Substitutions in a minibinder against a metagenomic tail protein

The target is a tail protein from metagenomes, possibly a single domain of it.

Target sequence: MKYFQMFRITGVANSITYDSGLKSTESEKKRLVSCHISVEKYAATDDNEVQGWHERAKVFDIPEKMFPTELNNATAMTAAGSKIQSVPVDLDIPVGEIFKVAIKCAATDVDVRGAYEYEIIT

Starting binder: EIRLTPEELQQLAKNVADLDKWFDKIDDNTPIAFDDEDEEEFARLIKAVAKGGGKLSPKSQWLLRIFLAIFEREAR

Predicted structure:
Amino acid sequence: MKYFQMFRITGVANSITYDSGLKSTESEKKRLVSCHISVEKYAATDDNEVQGWHERAKVFDIPEKMFPTELNNATAMTAAGSKIQSVPVDLDIPVGEIFKVAIKCAATDVDVRGAYEYEIIT
Amino acid sequence: EIRLTPEELQQLAKNVADLDKWFDKIDDNTPIAFDDEDEEEFARLIKAVAKGGGKLSPKSQWLLRIFLAIFEREAR
């Protein structure tokens, strides 16, 4: 059984904005498989970073510039300029702990959307 | 949690506009569950919608892009 939890982060310039995150509970201990991340709004000259945090530990930190620019495959539904990347994590989240995607914005606000792909391991 | 039933899959396959309505049920932090069989059918559906065109809301276009990225690993 695969599960997806959607997220949206409205980033704020000159700060790090965190999603509420993916939490393991006693009844649903979770293994985070991947984060599927779309950067929706950005400035080309900014040094924005998409981050993944397991509690206070930074698990990944990817410059937004490294995200590939792709058109969606819809012929009549163009989403030109979107940057989408899947980031494999492969992390068991201990009960009571949280994994959060975050966006560290430089001078402009950056919006990030996506999904946590996870399995329940309890 | 939100699950896509076989009846909803069949209805969505008949009418692309109903995809907007189904996607409207999806809020941030709402779990979406797929068993293997429903996932495969949903993946085929969204790939067909992406090729066929049609007018979807901005939220639905976003969700379609995310799901296409998730399932594109089969297309490679």

All structures and binding changes here are computed predictions, not experimental observations.

1. Asp28Tyr + Ile32Val is inferior by the score to the starting design, the first parent. In that parent, loop residue Asp28 rests against target Phe7 and Arg8, while strand residue Ile32 pairs its backbone with target Phe4 and touches Met6. The candidate has no reliable pose, so its contacts cannot explain the decline.

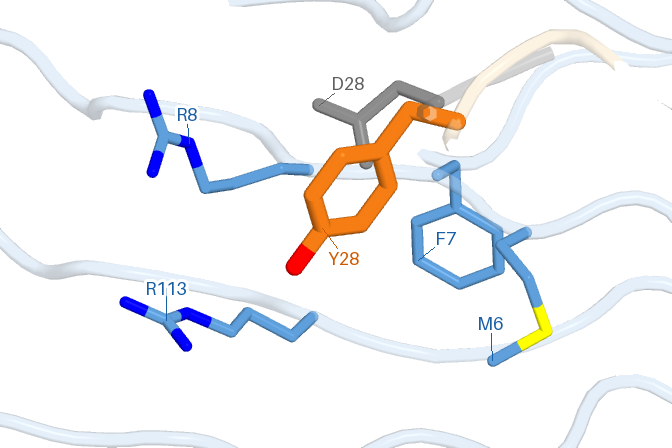
Asp28Tyr near target Phe7 and Arg8, with the old side chain gray, the new one orange and target residues blue. Here and below, any dashes link polar atoms that lie close in one sampled model; the text counts only contacts that most of the models share.

2. Glu1His + Asn29Gly is superior by the score and becomes the parent. His1, at the binder's N-terminus, lies against target Tyr3, which glutamate only grazed, perhaps because the rings suit each other. Gly29 gives up the asparagine's hydrogen bonds to target Met6 and Ser20, while binder Ile66 gains contact with target Ser38 and Arg113. Neither substitution can be credited alone.

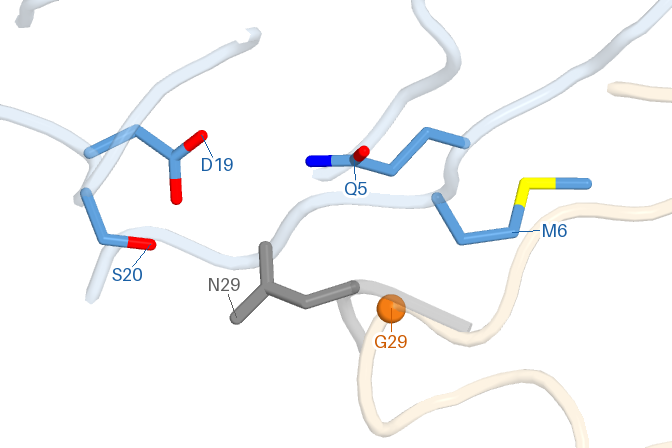
Asn29Gly beside target Gln5, Met6, Asp19 and Ser20.

3. Arg65Phe + Glu74Leu scores as far inferior to the parent. In binder helix 4, Arg65 touched target Met77 and Ile84 and hydrogen-bonded to Ser82, whereas Glu74 had no lasting contact. Phenylalanine cannot form a side-chain hydrogen bond, which may matter, but the new pose is uncertain.

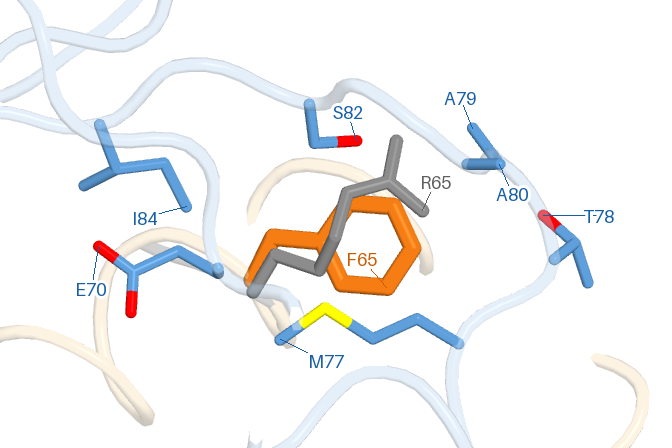
Arg65Phe among target Met77, Ser82 and Ile84.

4. With Ile26Tyr + Ile66Arg, the candidate is far inferior by the score. Loop residue Ile26 lay against target Met6, and Ile66 in helix 4 against target Ser38, Arg113 and Gly114. A positive charge beside target Arg113 could be repelled, though there is no dependable pose to check.

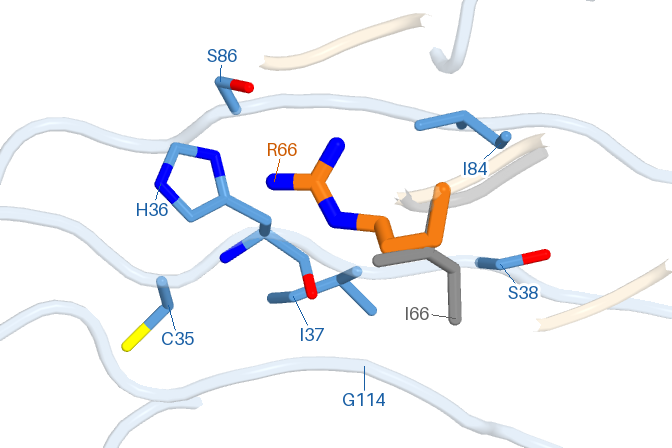
Ile66Arg, overlaid on the parent's pose, near target His36, Ser38, Ile84 and Gly114.

5. Phe34Met + Phe67Leu comes out far inferior by the score. Phe34 paired the binder strand with target Lys2 and leaned on Phe4, while Phe67 reached target Met6 from helix 4. Both replacements remain hydrophobic, suggesting that ring size or shape matters at one or both sites. The candidate cannot be placed reliably.

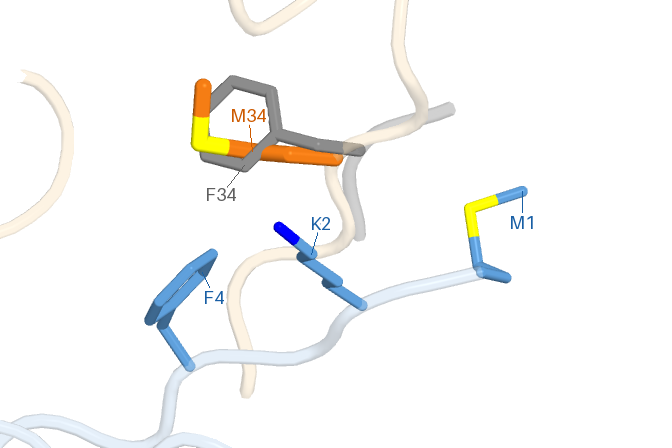
Phe34Met next to target Met1, Lys2 and Phe4.

6. Ile26Lys + Glu39Met is, by the score, greatly inferior. It puts a charge where Ile26 met the nonpolar target Met6, and removes the helix 3 carboxylate that formed a salt bridge with target Lys2. Either could be costly, but the resulting contacts are unresolved.

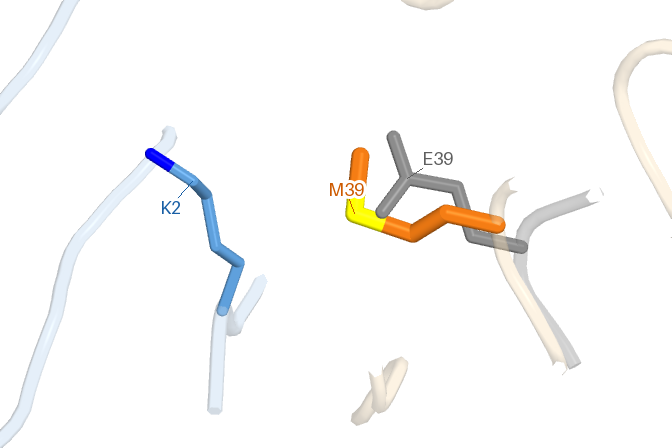
Glu39Met opposite target Lys2.

7. For Ala50Ser + Glu74Tyr, the score is far inferior to the parent's. Ala50 in helix 3 only brushed target residues Ala74 to Met77, and Glu74 had no consistent partner. These sparse contacts do not explain so large a drop, and no trustworthy pose emerges.

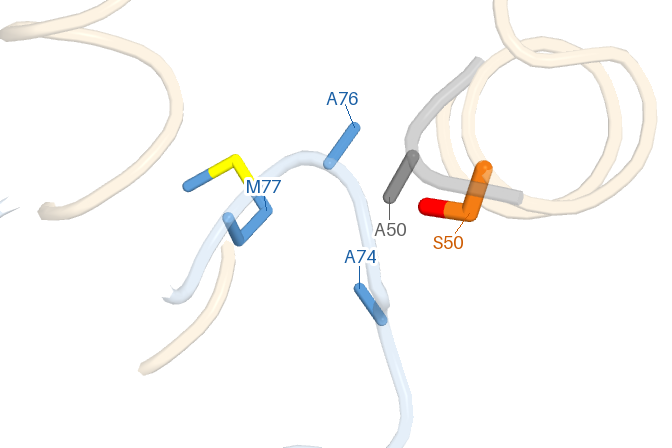
Ala50Ser, overlaid on the parent's pose, near target Ala74, Ala76 and Met77.

8. Ile66Ser + Ala69Val is inferior by a wide margin in the score. In helix 4, Ile66 covered target Ser38, Arg113 and Gly114, and Ala69 just reached target Ile84. Small, polar serine probably sacrifices packing, although the candidate's placement is too uncertain to confirm this.

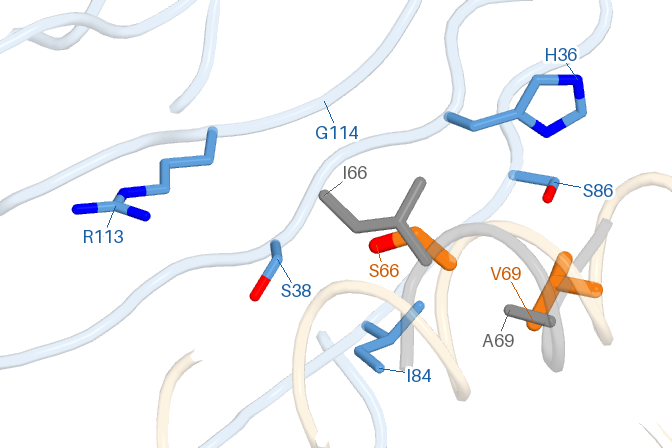
Ile66Ser + Ala69Val facing target His36, Ser38, Ile84 and Arg113.

9. Pro31Ile + Ile66Phe is superior by the score, and both substitutions carry forward. On the binder strand, Ile31 rests on target Tyr3 and Gln5, where proline made only glancing contact. Phe66 keeps target Gly114 and exchanges Ser38 and Arg113 for Met6, His36, Ile84 and Ala115, a largely nonpolar patch that plausibly suits a broad ring. The pose also shifts, and binder Gly29 and Thr30 form backbone hydrogen bonds with target Met6, so the gain may have several sources.

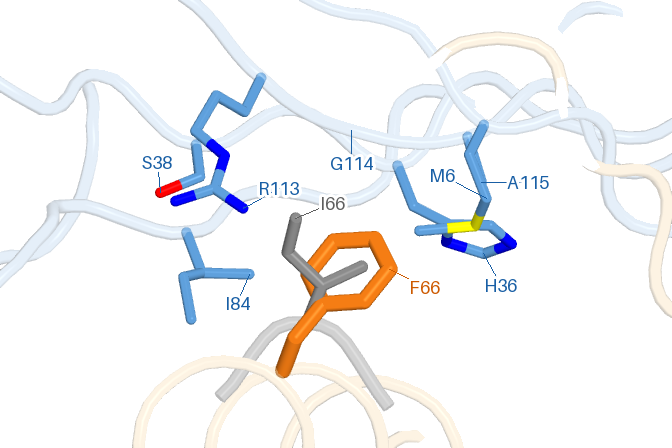
Ile66Phe surrounded by target Met6, His36, Ile84, Gly114 and Ala115.

10. Ile32Val + Phe66Tyr scores as far inferior to the new parent. Valine shortens a side chain that touched target Met6, and tyrosine adds a hydroxyl to the ring lying on target Met6, His36 and Ala115. Burying that hydroxyl without a partner could be expensive, but with no reliable pose this remains an inference.

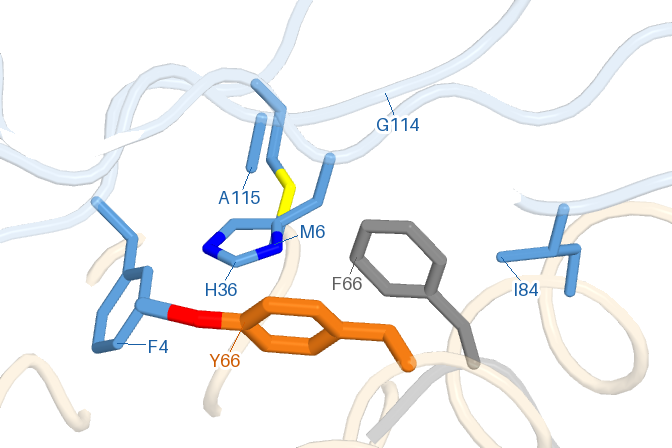
Phe66Tyr near target Phe4, Met6, His36 and Ala115.

11. Phe34Tyr + Ile70His is inferior by the score. Tyr34 retains the backbone bond to target Lys2 and the contact with Phe4. In helix 4, His70 still meets target Phe4 but loses the isoleucine's contact with His36. Binder His1 and Ile31 also leave target Tyr3, so the cost may be spread across the interface.

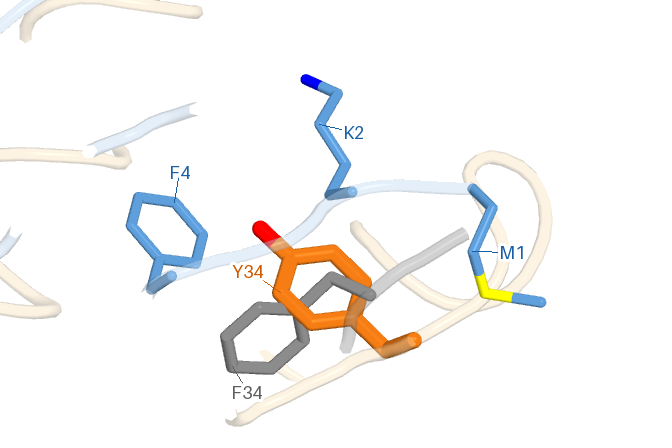
Phe34Tyr alongside target Met1, Lys2 and Phe4.

12. The score for Phe66Val + Ala69Met is inferior to the parent's. Val66 hardly reaches the target, leaving the patch that phenylalanine covered. Met69 extends beyond the alanine's contact with target Ile84 to His36, Ile37 and Gln85, but this apparently does not make up for the missing ring.

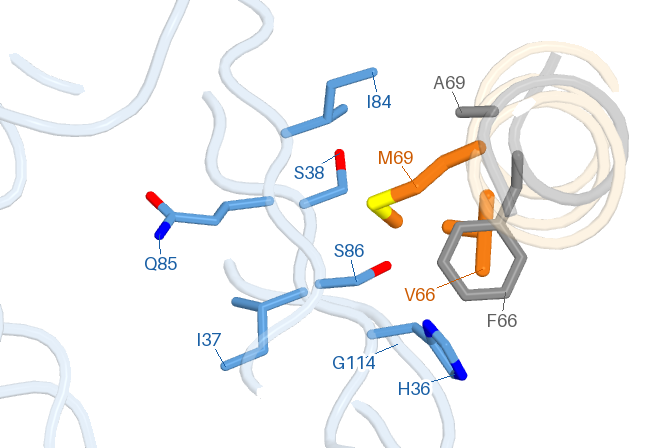
Phe66Val + Ala69Met near target His36, Ile37, Ile84 and Gln85.

13. Leu63Asn + Phe66Val proves far inferior by the score. Binder position 63, in helix 4, only skims target Met6 before and after. The pose shifts, with Val66 keeping target Met6 and Gly114 but losing His36, Ile84 and Ala115. The steeper fall than in candidate 12 could reflect the polar Asn63, the absence of Met69, or both.

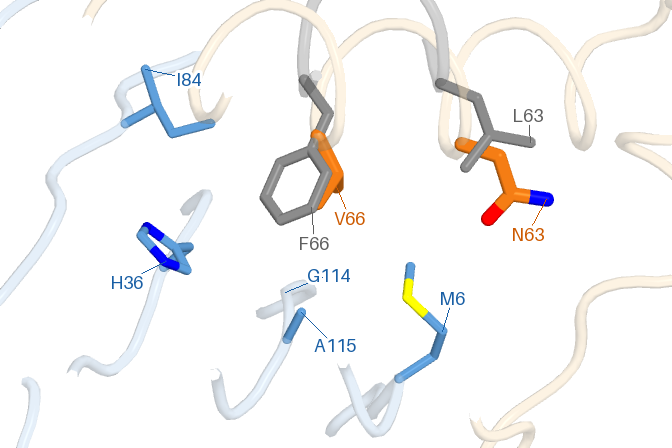
Leu63Asn + Phe66Val with target Met6, His36, Ile84 and Gly114.

14. Asp27Asn + Gly29Leu gives a candidate far inferior by the score. Binder loop position 27 stays at the fringe of target Met6, while Leu29 loses the glycine's backbone bond to that residue and finds no stable contact. Leucine may disfavor a backbone shape open to glycine and asparagine, both of which have made this bond.

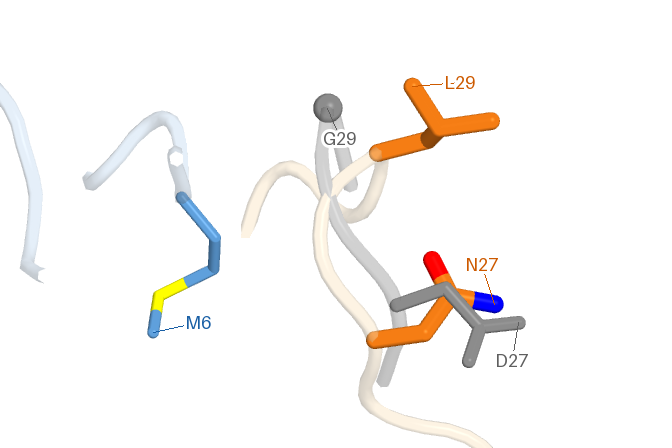
Asp27Asn + Gly29Leu beside target Met6.

15. Asp28Pro + Ile32Val scores as superior and becomes the parent. Pro28 touches target Phe7 as well as the Arg8 that aspartate met, and its ring may steady the loop. Val32 keeps the backbone bond to target Phe4 but loses Met6, while binder Phe67 gains target Phe4. Valine is thus tolerated here, which casts suspicion on the tyrosines in candidates 1 and 10 without showing that valine itself helps.

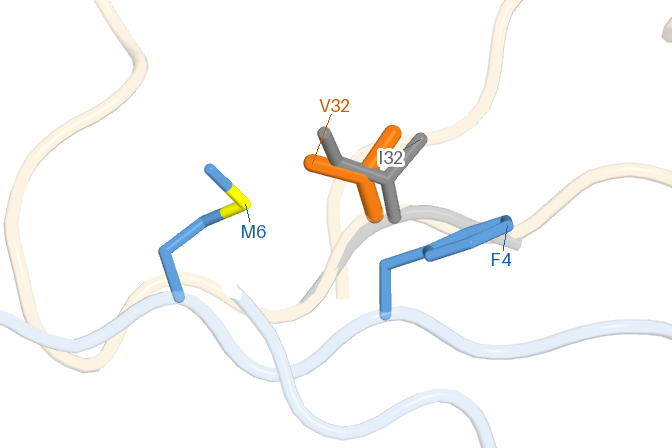
Ile32Val next to target Phe4 and Met6.

16. Phe34Val + Ala69Arg is inferior to this parent by the score. Val34 preserves backbone pairing with target Lys2, but both it and binder Phe67 lose target Phe4. Arg69 meets target Ile84 more fully than alanine did, while binder Arg73 loses its hydrogen bond to that residue's backbone. Strand pairing alone seems not to replace the ring.

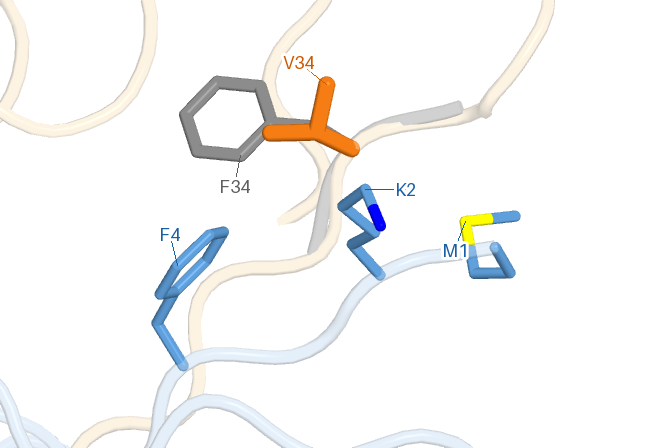
Phe34Val near target Met1, Lys2 and Phe4.

17. Phe66Met + Ile70Thr turns out far inferior by the score. Met66 covers much the same patch, trading target Gly114 for Phe4, and Thr70 still touches target Phe4 and His36. Binder Arg73 again loses its bond to target Ile84. These modest changes hardly explain the size of the drop, though methionine's flexibility and threonine's polarity may contribute.

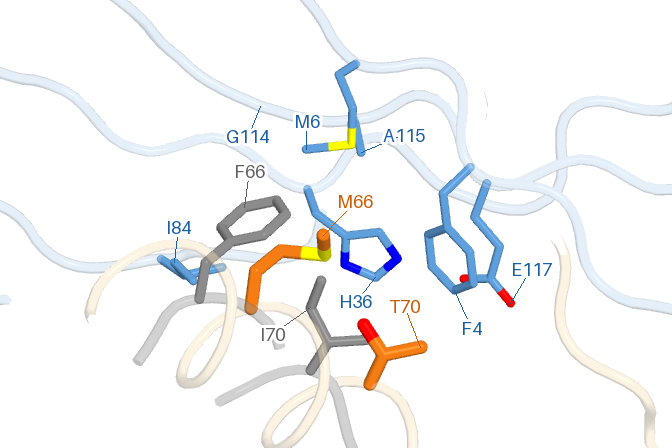
Phe66Met + Ile70Thr among target Phe4, Met6, His36 and Ile84.

18. Ala69Arg + Ile70Val is inferior by the score. Arg69 rests on target Ile84 and hydrogen-bonds to its backbone, but binder Arg73 loses its own bond there, suggesting an exchange with little net benefit. The smaller Val70 keeps target Phe4 and His36, while binder Phe67 slips off target Phe4.

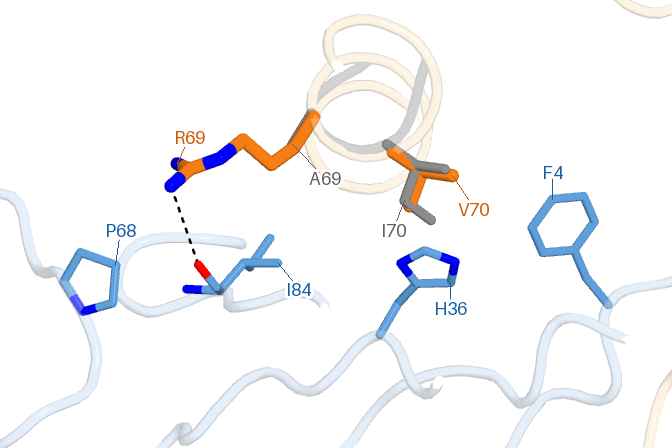
Ala69Arg + Ile70Val facing target Phe4, His36 and Ile84.

The best design is candidate 15, carrying Glu1His + Asp28Pro + Asn29Gly + Pro31Ile + Ile32Val + Ile66Phe. It is far superior to the start by the score, and its interface is predicted with confidence.

Final binder: HIRLTPEELQQLAKNVADLDKWFDKIDPGTIVAFDDEDEEEFARLIKAVAKGGGKLSPKSQWLLRFFLAIFEREAR

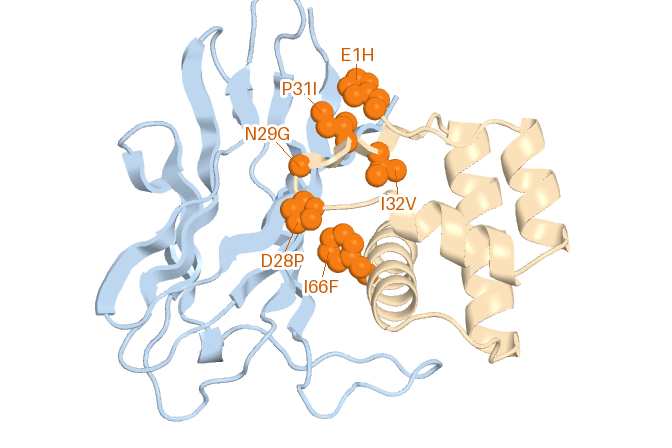
The final complex, with the target pale blue, the binder pale orange and side chains that differ from the start as orange spheres.

The predictions favor a binder that pairs a strand with the target's N-terminal strand and lays a helix over the neighboring nonpolar surface. Binder positions 29, 30, 32 and 34 supply backbone hydrogen bonds to target Met6, Phe4 and Lys2. The favored combination has proline at 28, glycine at 29, His1 and Ile31 against target Tyr3, and an acidic residue at 39 opposite target Lys2. Hydrophobic packing comes from binder Phe34, Phe67 and Ile70 around target Phe4, and from Phe66 on target Met6, His36, Ile84, Gly114 and Ala115. Binder Arg65 and Arg73 reach target Met77 and Ile84, respectively.

Because the substitutions come in pairs, preferences at single positions are inferences. With that caveat, the predictions argue against replacing phenylalanine at binder position 34 or 66, even with tyrosine or methionine. They also disfavor smaller or polar residues at 70, leucine at 29, and an arginine at 69 that may compete with Arg73.